Biochemist: The site on this bacterial DUF2171 domain-containing protein mixes greasy side chains with backbone groups and an acidic side chain. How does a minibinder cover the nonpolar parts while satisfying the polar ones?

The target sequence is MVDVSQIKEHAEVIGADGVHVGTVDHVDGDRIKLTKNDSPSTEDGQGAKHHYLPVGLVAAVEGDTVRLSATAQNAQDLFEEDE

The starting binder is SFEFIIPFDSPAELLEHLANIARILEKRKRNVITLTFVPRSPAARLVRDWIYREIKADPALDKTLIENPDGTVTVTIRDKDAFIRFAEEIIAQN

Structural biologist: Every structure and outcome here comes from computer models, with nothing measured. Initially, the binder's first strand runs along target Ser69 to Asn74, its first helix lies across target Pro54 to Ala59, and loop arginines reach target Asp77 and Leu78.

Biochemist: What happens with F2V and A12W in the binder?

Structural biologist: The modelled interaction gets weaker. Binder Phe2 rested against target Asn74 and Leu78, while binder Ala12 grazed target Met1. Valine may cover too little, but the variant has no reliable placement, and either mutation could be responsible.

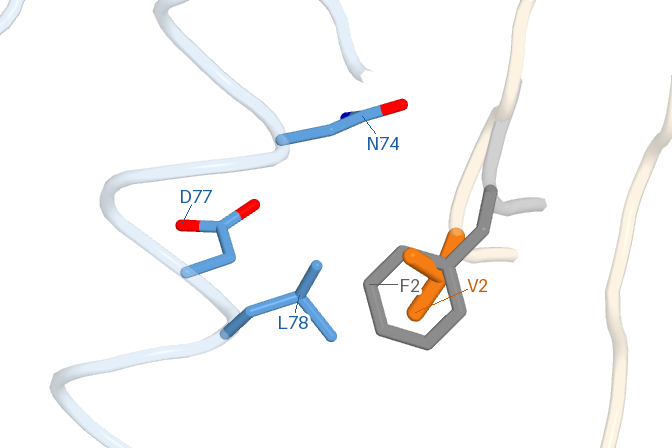
F2V beside target Asn74, Asp77 and Leu78, with the old side chain gray, the new one orange and target residues blue. Here and below, any dashes link polar atoms that lie close in one sampled model; a bond that most other predictions lack is treated as absent in the text.

Biochemist: And E3S with N20Q?

Structural biologist: A large predicted loss. Binder Glu3 used its backbone to hydrogen-bond with target Asn74, and binder Asn20 lay against target Gly56. The variant's position is uncertain, so contacts cannot explain the loss.

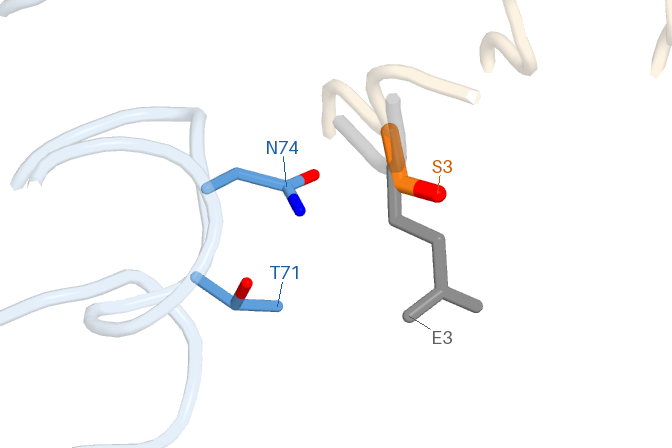
E3S with target Thr71 and Asn74.

Biochemist: What about F2W and E13Y?

Structural biologist: The modelled interface improves, making this the baseline. Binder Trp2's broader ring keeps target Asn74 and Leu78 and adds Asp77. Binder Glu13 only brushed target Met1, whereas Tyr13 covers Met1 and Val2 and hydrogen-bonds to the target backbone at Val58 and Ala59. Binder His17 also gains hydrogen bonds to target Gly56 and Ser69. This variant alone cannot divide the credit.

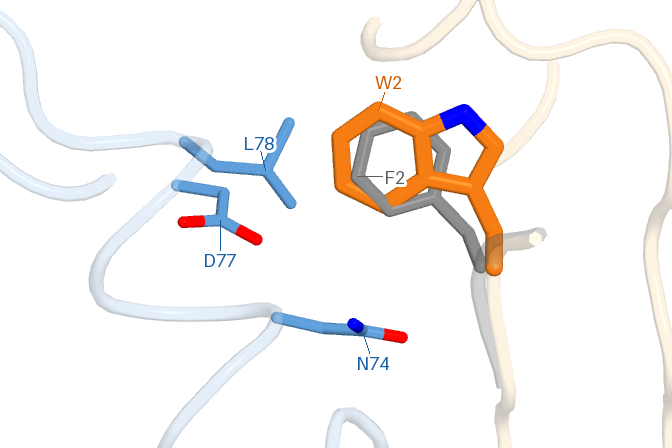
F2W with target Asn74, Asp77 and Leu78.

Biochemist: How do I24L and R28K fare on that baseline?

Structural biologist: The variant is expected to be a weaker binder. Binder Ile24 touched target Pro54, Gly56, Leu57 and Leu78; leucine, branching farther from the backbone, misses Gly56 and Leu78. Binder Lys28 keeps arginine's hydrogen bond to the backbone of target Asp77 but drops the one to Leu78.

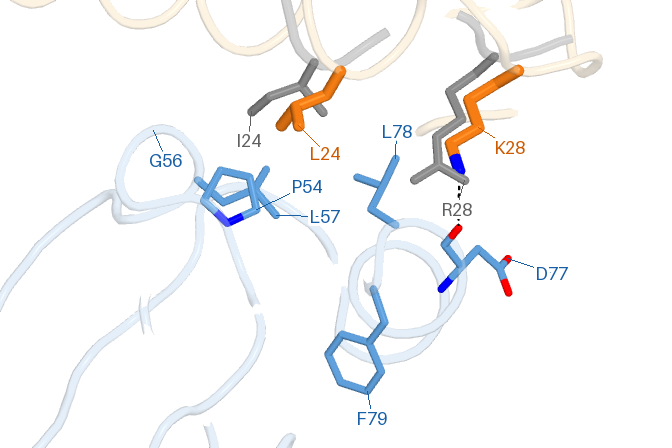
I24L and R28K with target Pro54, Gly56, Leu57, Asp77, Leu78 and Phe79.

Biochemist: Suppose we take F4Y with R28Q?

Structural biologist: The modelled interface deteriorates sharply, leaving no dependable arrangement. Binder Phe4 sat against target Ser69 and Ala70, where an added hydroxyl might not fit. Glutamine also removes the charge and reach of binder Arg28, so the cause stays open.

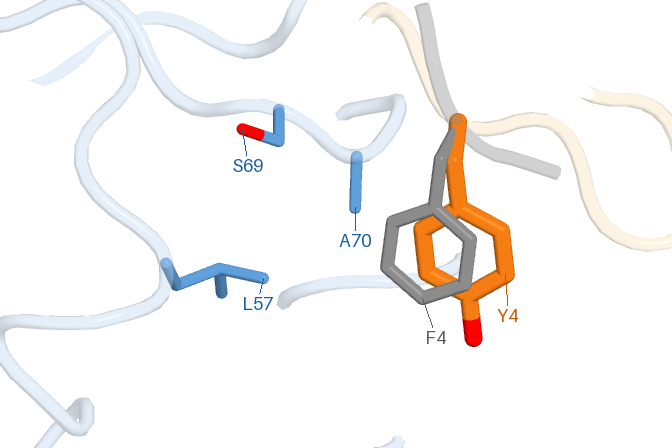
F4Y with target Leu57, Ser69 and Ala70.

Biochemist: And F4M with I24S?

Structural biologist: The predicted loss is large, and the binder's placement is unresolved. Methionine replaces binder Phe4's flat ring with a flexible chain, while serine removes most of the hydrocarbon that binder Ile24 offered target Pro54, Leu57 and Leu78. Either could undermine the nonpolar fit.

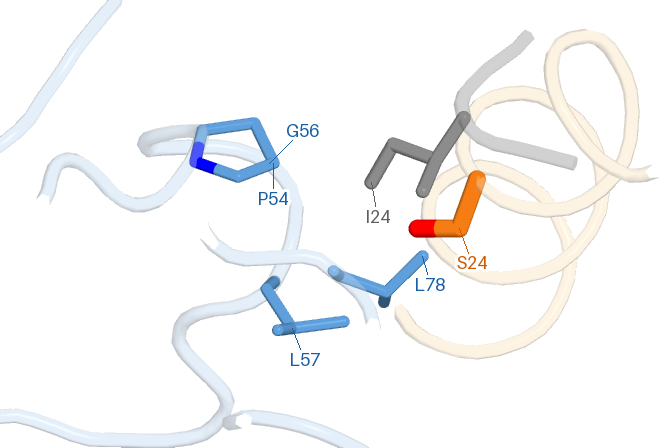
I24S with target Pro54, Gly56, Leu57 and Leu78.

Biochemist: What does N20K do alongside I24L?

Structural biologist: The modelled interaction gets much weaker. Binder Lys20 still meets target Gly56, while binder Leu24 again misses target Gly56 and Leu78. The drop exceeds that of the earlier leucine variant, so lysine may add a penalty that its contacts don't reveal.

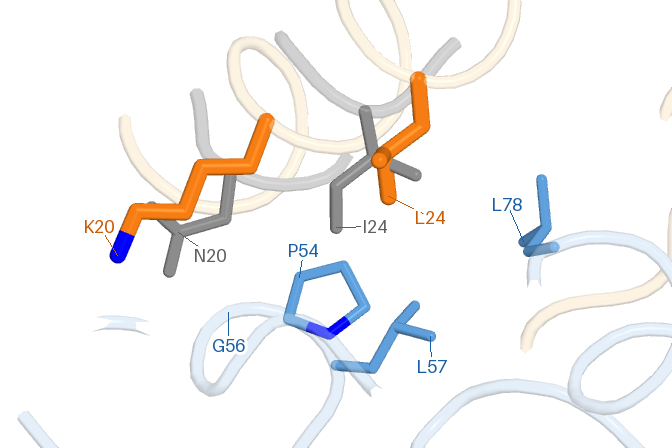
I24L and N20K with target Pro54, Gly56, Leu57 and Leu78.

Biochemist: What about V75A?

Structural biologist: Predicted binding is essentially unchanged, and the baseline stays. Neither side chain at this position in the binder's fourth strand holds a lasting target contact. Binder Tyr13 loses its hydrogen bond to target Val58 at no evident cost.

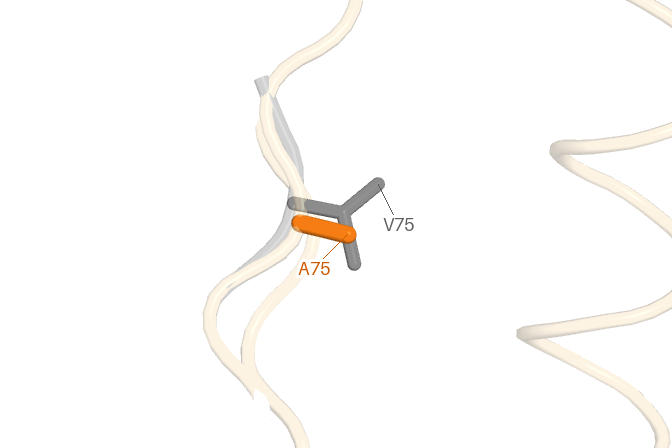
V75A, with no target residue near enough to draw.

Biochemist: And R28K alone?

Structural biologist: The modelled interface holds about level, so arginine stays. Binder Lys28 still leans on target Leu78, although the hydrogen bonds to the backbone of target Asp77 and Leu78 disappear. That suggests I24L caused the loss when these mutations were paired.

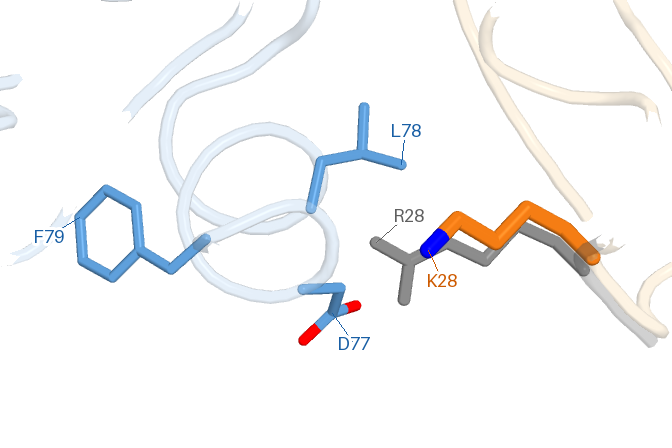
R28K with target Asp77, Leu78 and Phe79.

Biochemist: How does F4W fare?

Structural biologist: This is expected to be a far weaker binder, and the models settle on no trustworthy complex. Binder Phe4's place beside target Ser69 and Ala70 may be too tight for tryptophan. With the tyrosine and methionine variants, this hints at a need for phenylalanine's particular shape, though only tryptophan comes alone.

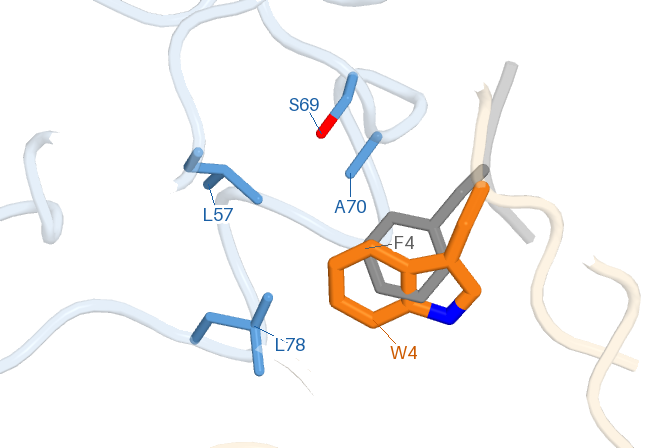
F4W with target Leu57, Ser69, Ala70 and Leu78.

Biochemist: What about Y13V?

Structural biologist: There is little predicted change, and the baseline stands. Binder Val13 only skims target Met1, giving up tyrosine's contact with Val2 and its hydrogen bonds. Binder His17 loses its hydrogen bonds too, while binder Phe4 regains target Leu57. Tyrosine looks dispensable, pointing to F2W as the likelier source of their joint gain.

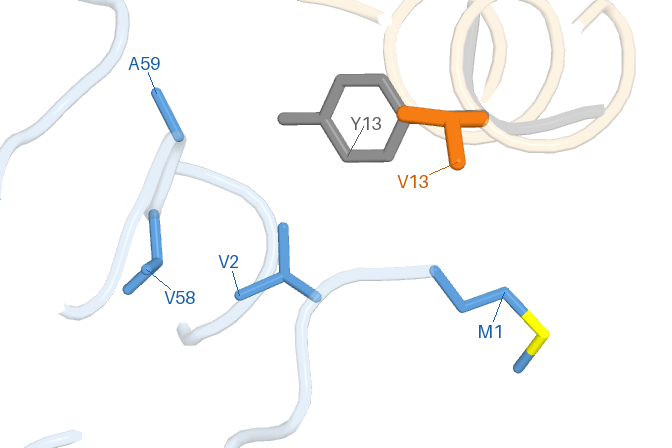
Y13V with target Met1, Val2, Val58 and Ala59.

Biochemist: And E16S?

Structural biologist: The modelled interaction stays about as strong, so glutamate remains. Binder Glu16 lay against target Met1, and the shorter serine makes no persistent contact. That glutamate contact apparently contributes little.

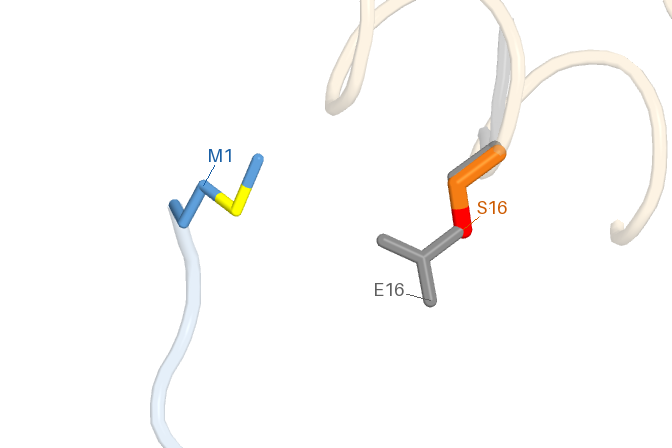
E16S with target Met1.

Biochemist: What does I5T do?

Structural biologist: It brings a predicted gain and joins the baseline. Binder Thr5 gives up isoleucine's contact with target Ala16 but keeps the backbone pairing with target Ser69. Binder Glu3 now pairs with the backbone of target Thr71, binder Phe4 reaches target Leu57, and binder Glu16 hydrogen-bonds to target Met1. Threonine suits strands, and being smaller it may let this one settle closer.

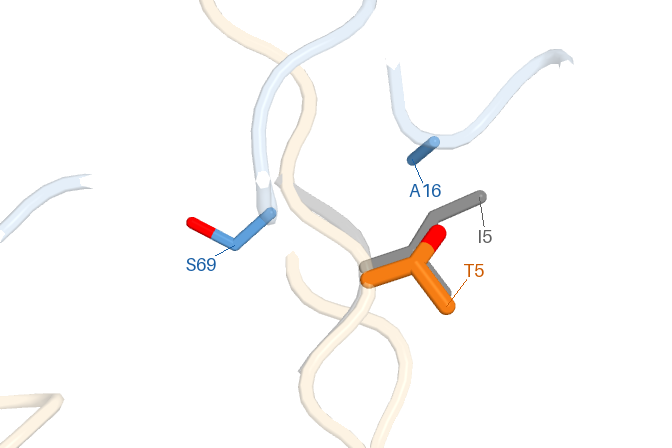
I5T with target Ala16 and Ser69.

Biochemist: How about S1A with R30I?

Structural biologist: The modelled interface deteriorates. Binder position 1 hardly reaches target Asn74 with either residue. Binder Arg30, however, formed a salt bridge with target Asp77, which uncharged isoleucine cannot replace, and binder Glu3's pairing with target Thr71 also goes. The missing charge is the likelier cause, though it isn't isolated.

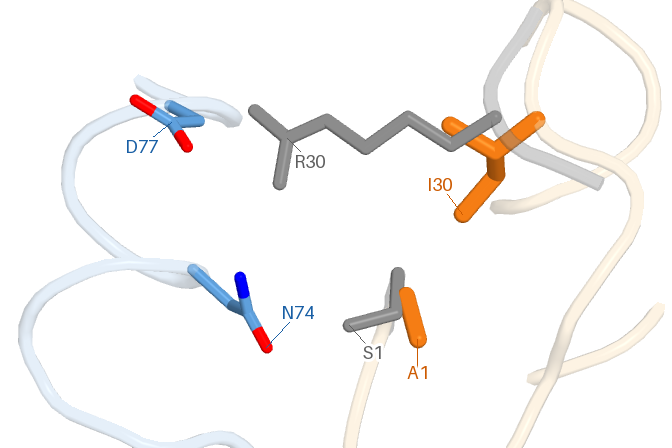
R30I and S1A with target Asn74 and Asp77.

Biochemist: And P42E?

Structural biologist: The prediction barely moves, and the baseline is kept. In the binder's second helix, neither proline nor glutamate engages the target consistently, so the new charge has no apparent partner there.

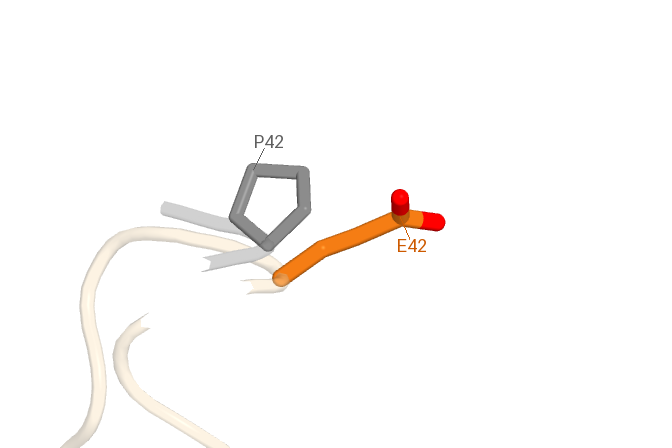
P42E, with no target residue within drawing range.

Biochemist: What happens with Y13G and E16Y?

Structural biologist: The modelled interaction gets stronger, and both enter the baseline. Binder Gly13 scarcely meets target Met1, but binder Tyr16, about a helical turn along, takes over covering target Met1 and Val2. The hydrogen bonds from binder Tyr13, Glu16 and His17 to target Ala59, Met1 and Ser69, respectively, are lost. The ring may suit this nonpolar patch better from its new position, but neither mutation can be credited separately.

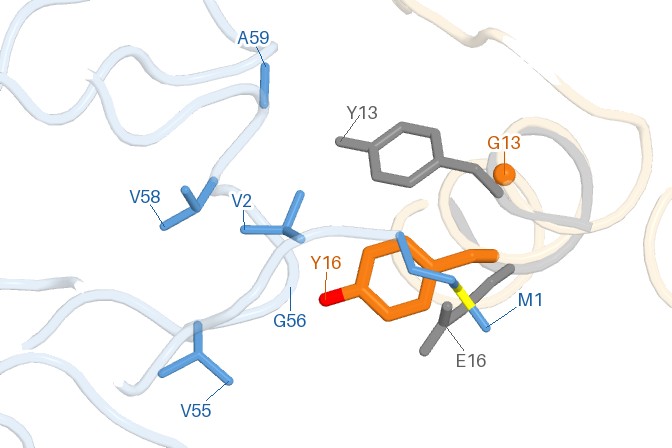
E16Y and Y13G with target Met1, Val2, Val55, Gly56, Val58 and Ala59.

Biochemist: What about R28L?

Structural biologist: The result is a predicted loss. Binder Arg28 hydrogen-bonded to the backbone of target Asp77 and lay along Leu78; leucine only grazes Leu78. Binder Arg30's salt bridge and binder Phe4's contact with target Leu57 vanish too. Since lysine is tolerated, a long, positive side chain may help seat this loop.

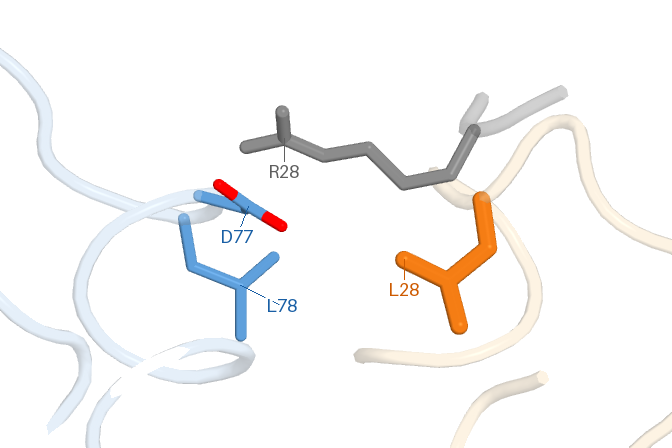
R28L with target Asp77 and Leu78.

Biochemist: And S1N with P7F?

Structural biologist: The variant is expected to be a much weaker binder. Binder Asn1 remains marginal at target Asn74, while binder Phe7 keeps proline's contact with target Ala59 and adds Arg67. Those contacts don't explain the loss, though removing proline's backbone constraint might contribute.

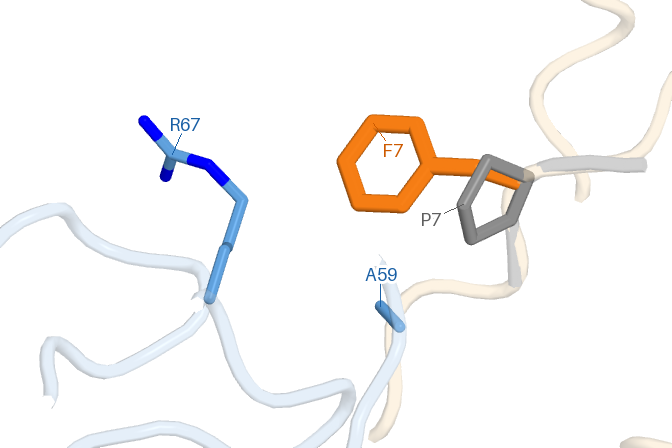
P7F with target Ala59 and Arg67.

Biochemist: Which design comes out best overall?

Structural biologist: The one carrying F2W, I5T, Y13G and E16Y. It is predicted to bind far more strongly than the start, with a confidently modelled interface.

Its sequence is SWEFTIPFDSPAGLLYHLANIARILEKRKRNVITLTFVPRSPAARLVRDWIYREIKADPALDKTLIENPDGTVTVTIRDKDAFIRFAEEIIAQN

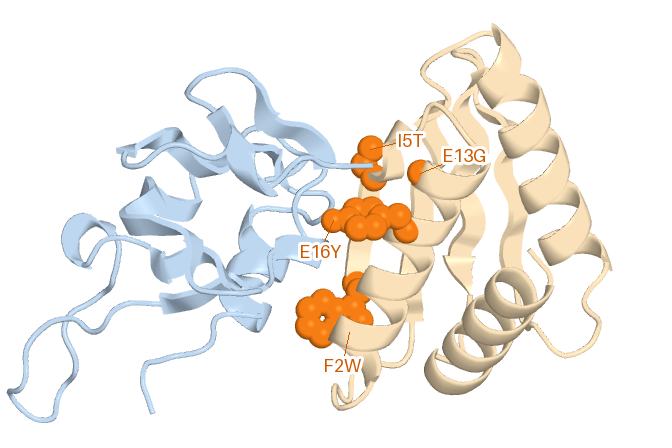
The final complex, with the target pale blue, the binder pale orange and side chains differing from the start as orange spheres.

Biochemist: So what does this target want from a binder?

Structural biologist: The predictions favor a first strand with a broad aromatic, Trp2, over target Asn74, Asp77 and Leu78, then Phe4 against target Leu57, Ser69 and Ala70, and a small Thr5 whose backbone pairs with target Ser69. On the binder's helix, they favor Ile24 across target Pro54, Leu57 and Leu78, and Tyr16, accompanied by Gly13, over target Met1 and Val2. In its loop, they favor a long, positive side chain at 28 and Arg30 opposite target Asp77.

They argue against tryptophan at binder position 4, leucine at 24 and aliphatic replacements for the loop arginines. Binder Pro7 and Asn20 are safest kept, though that evidence comes only from paired mutations. Extra contacts or hydrogen bonds alone don't guarantee a predicted gain.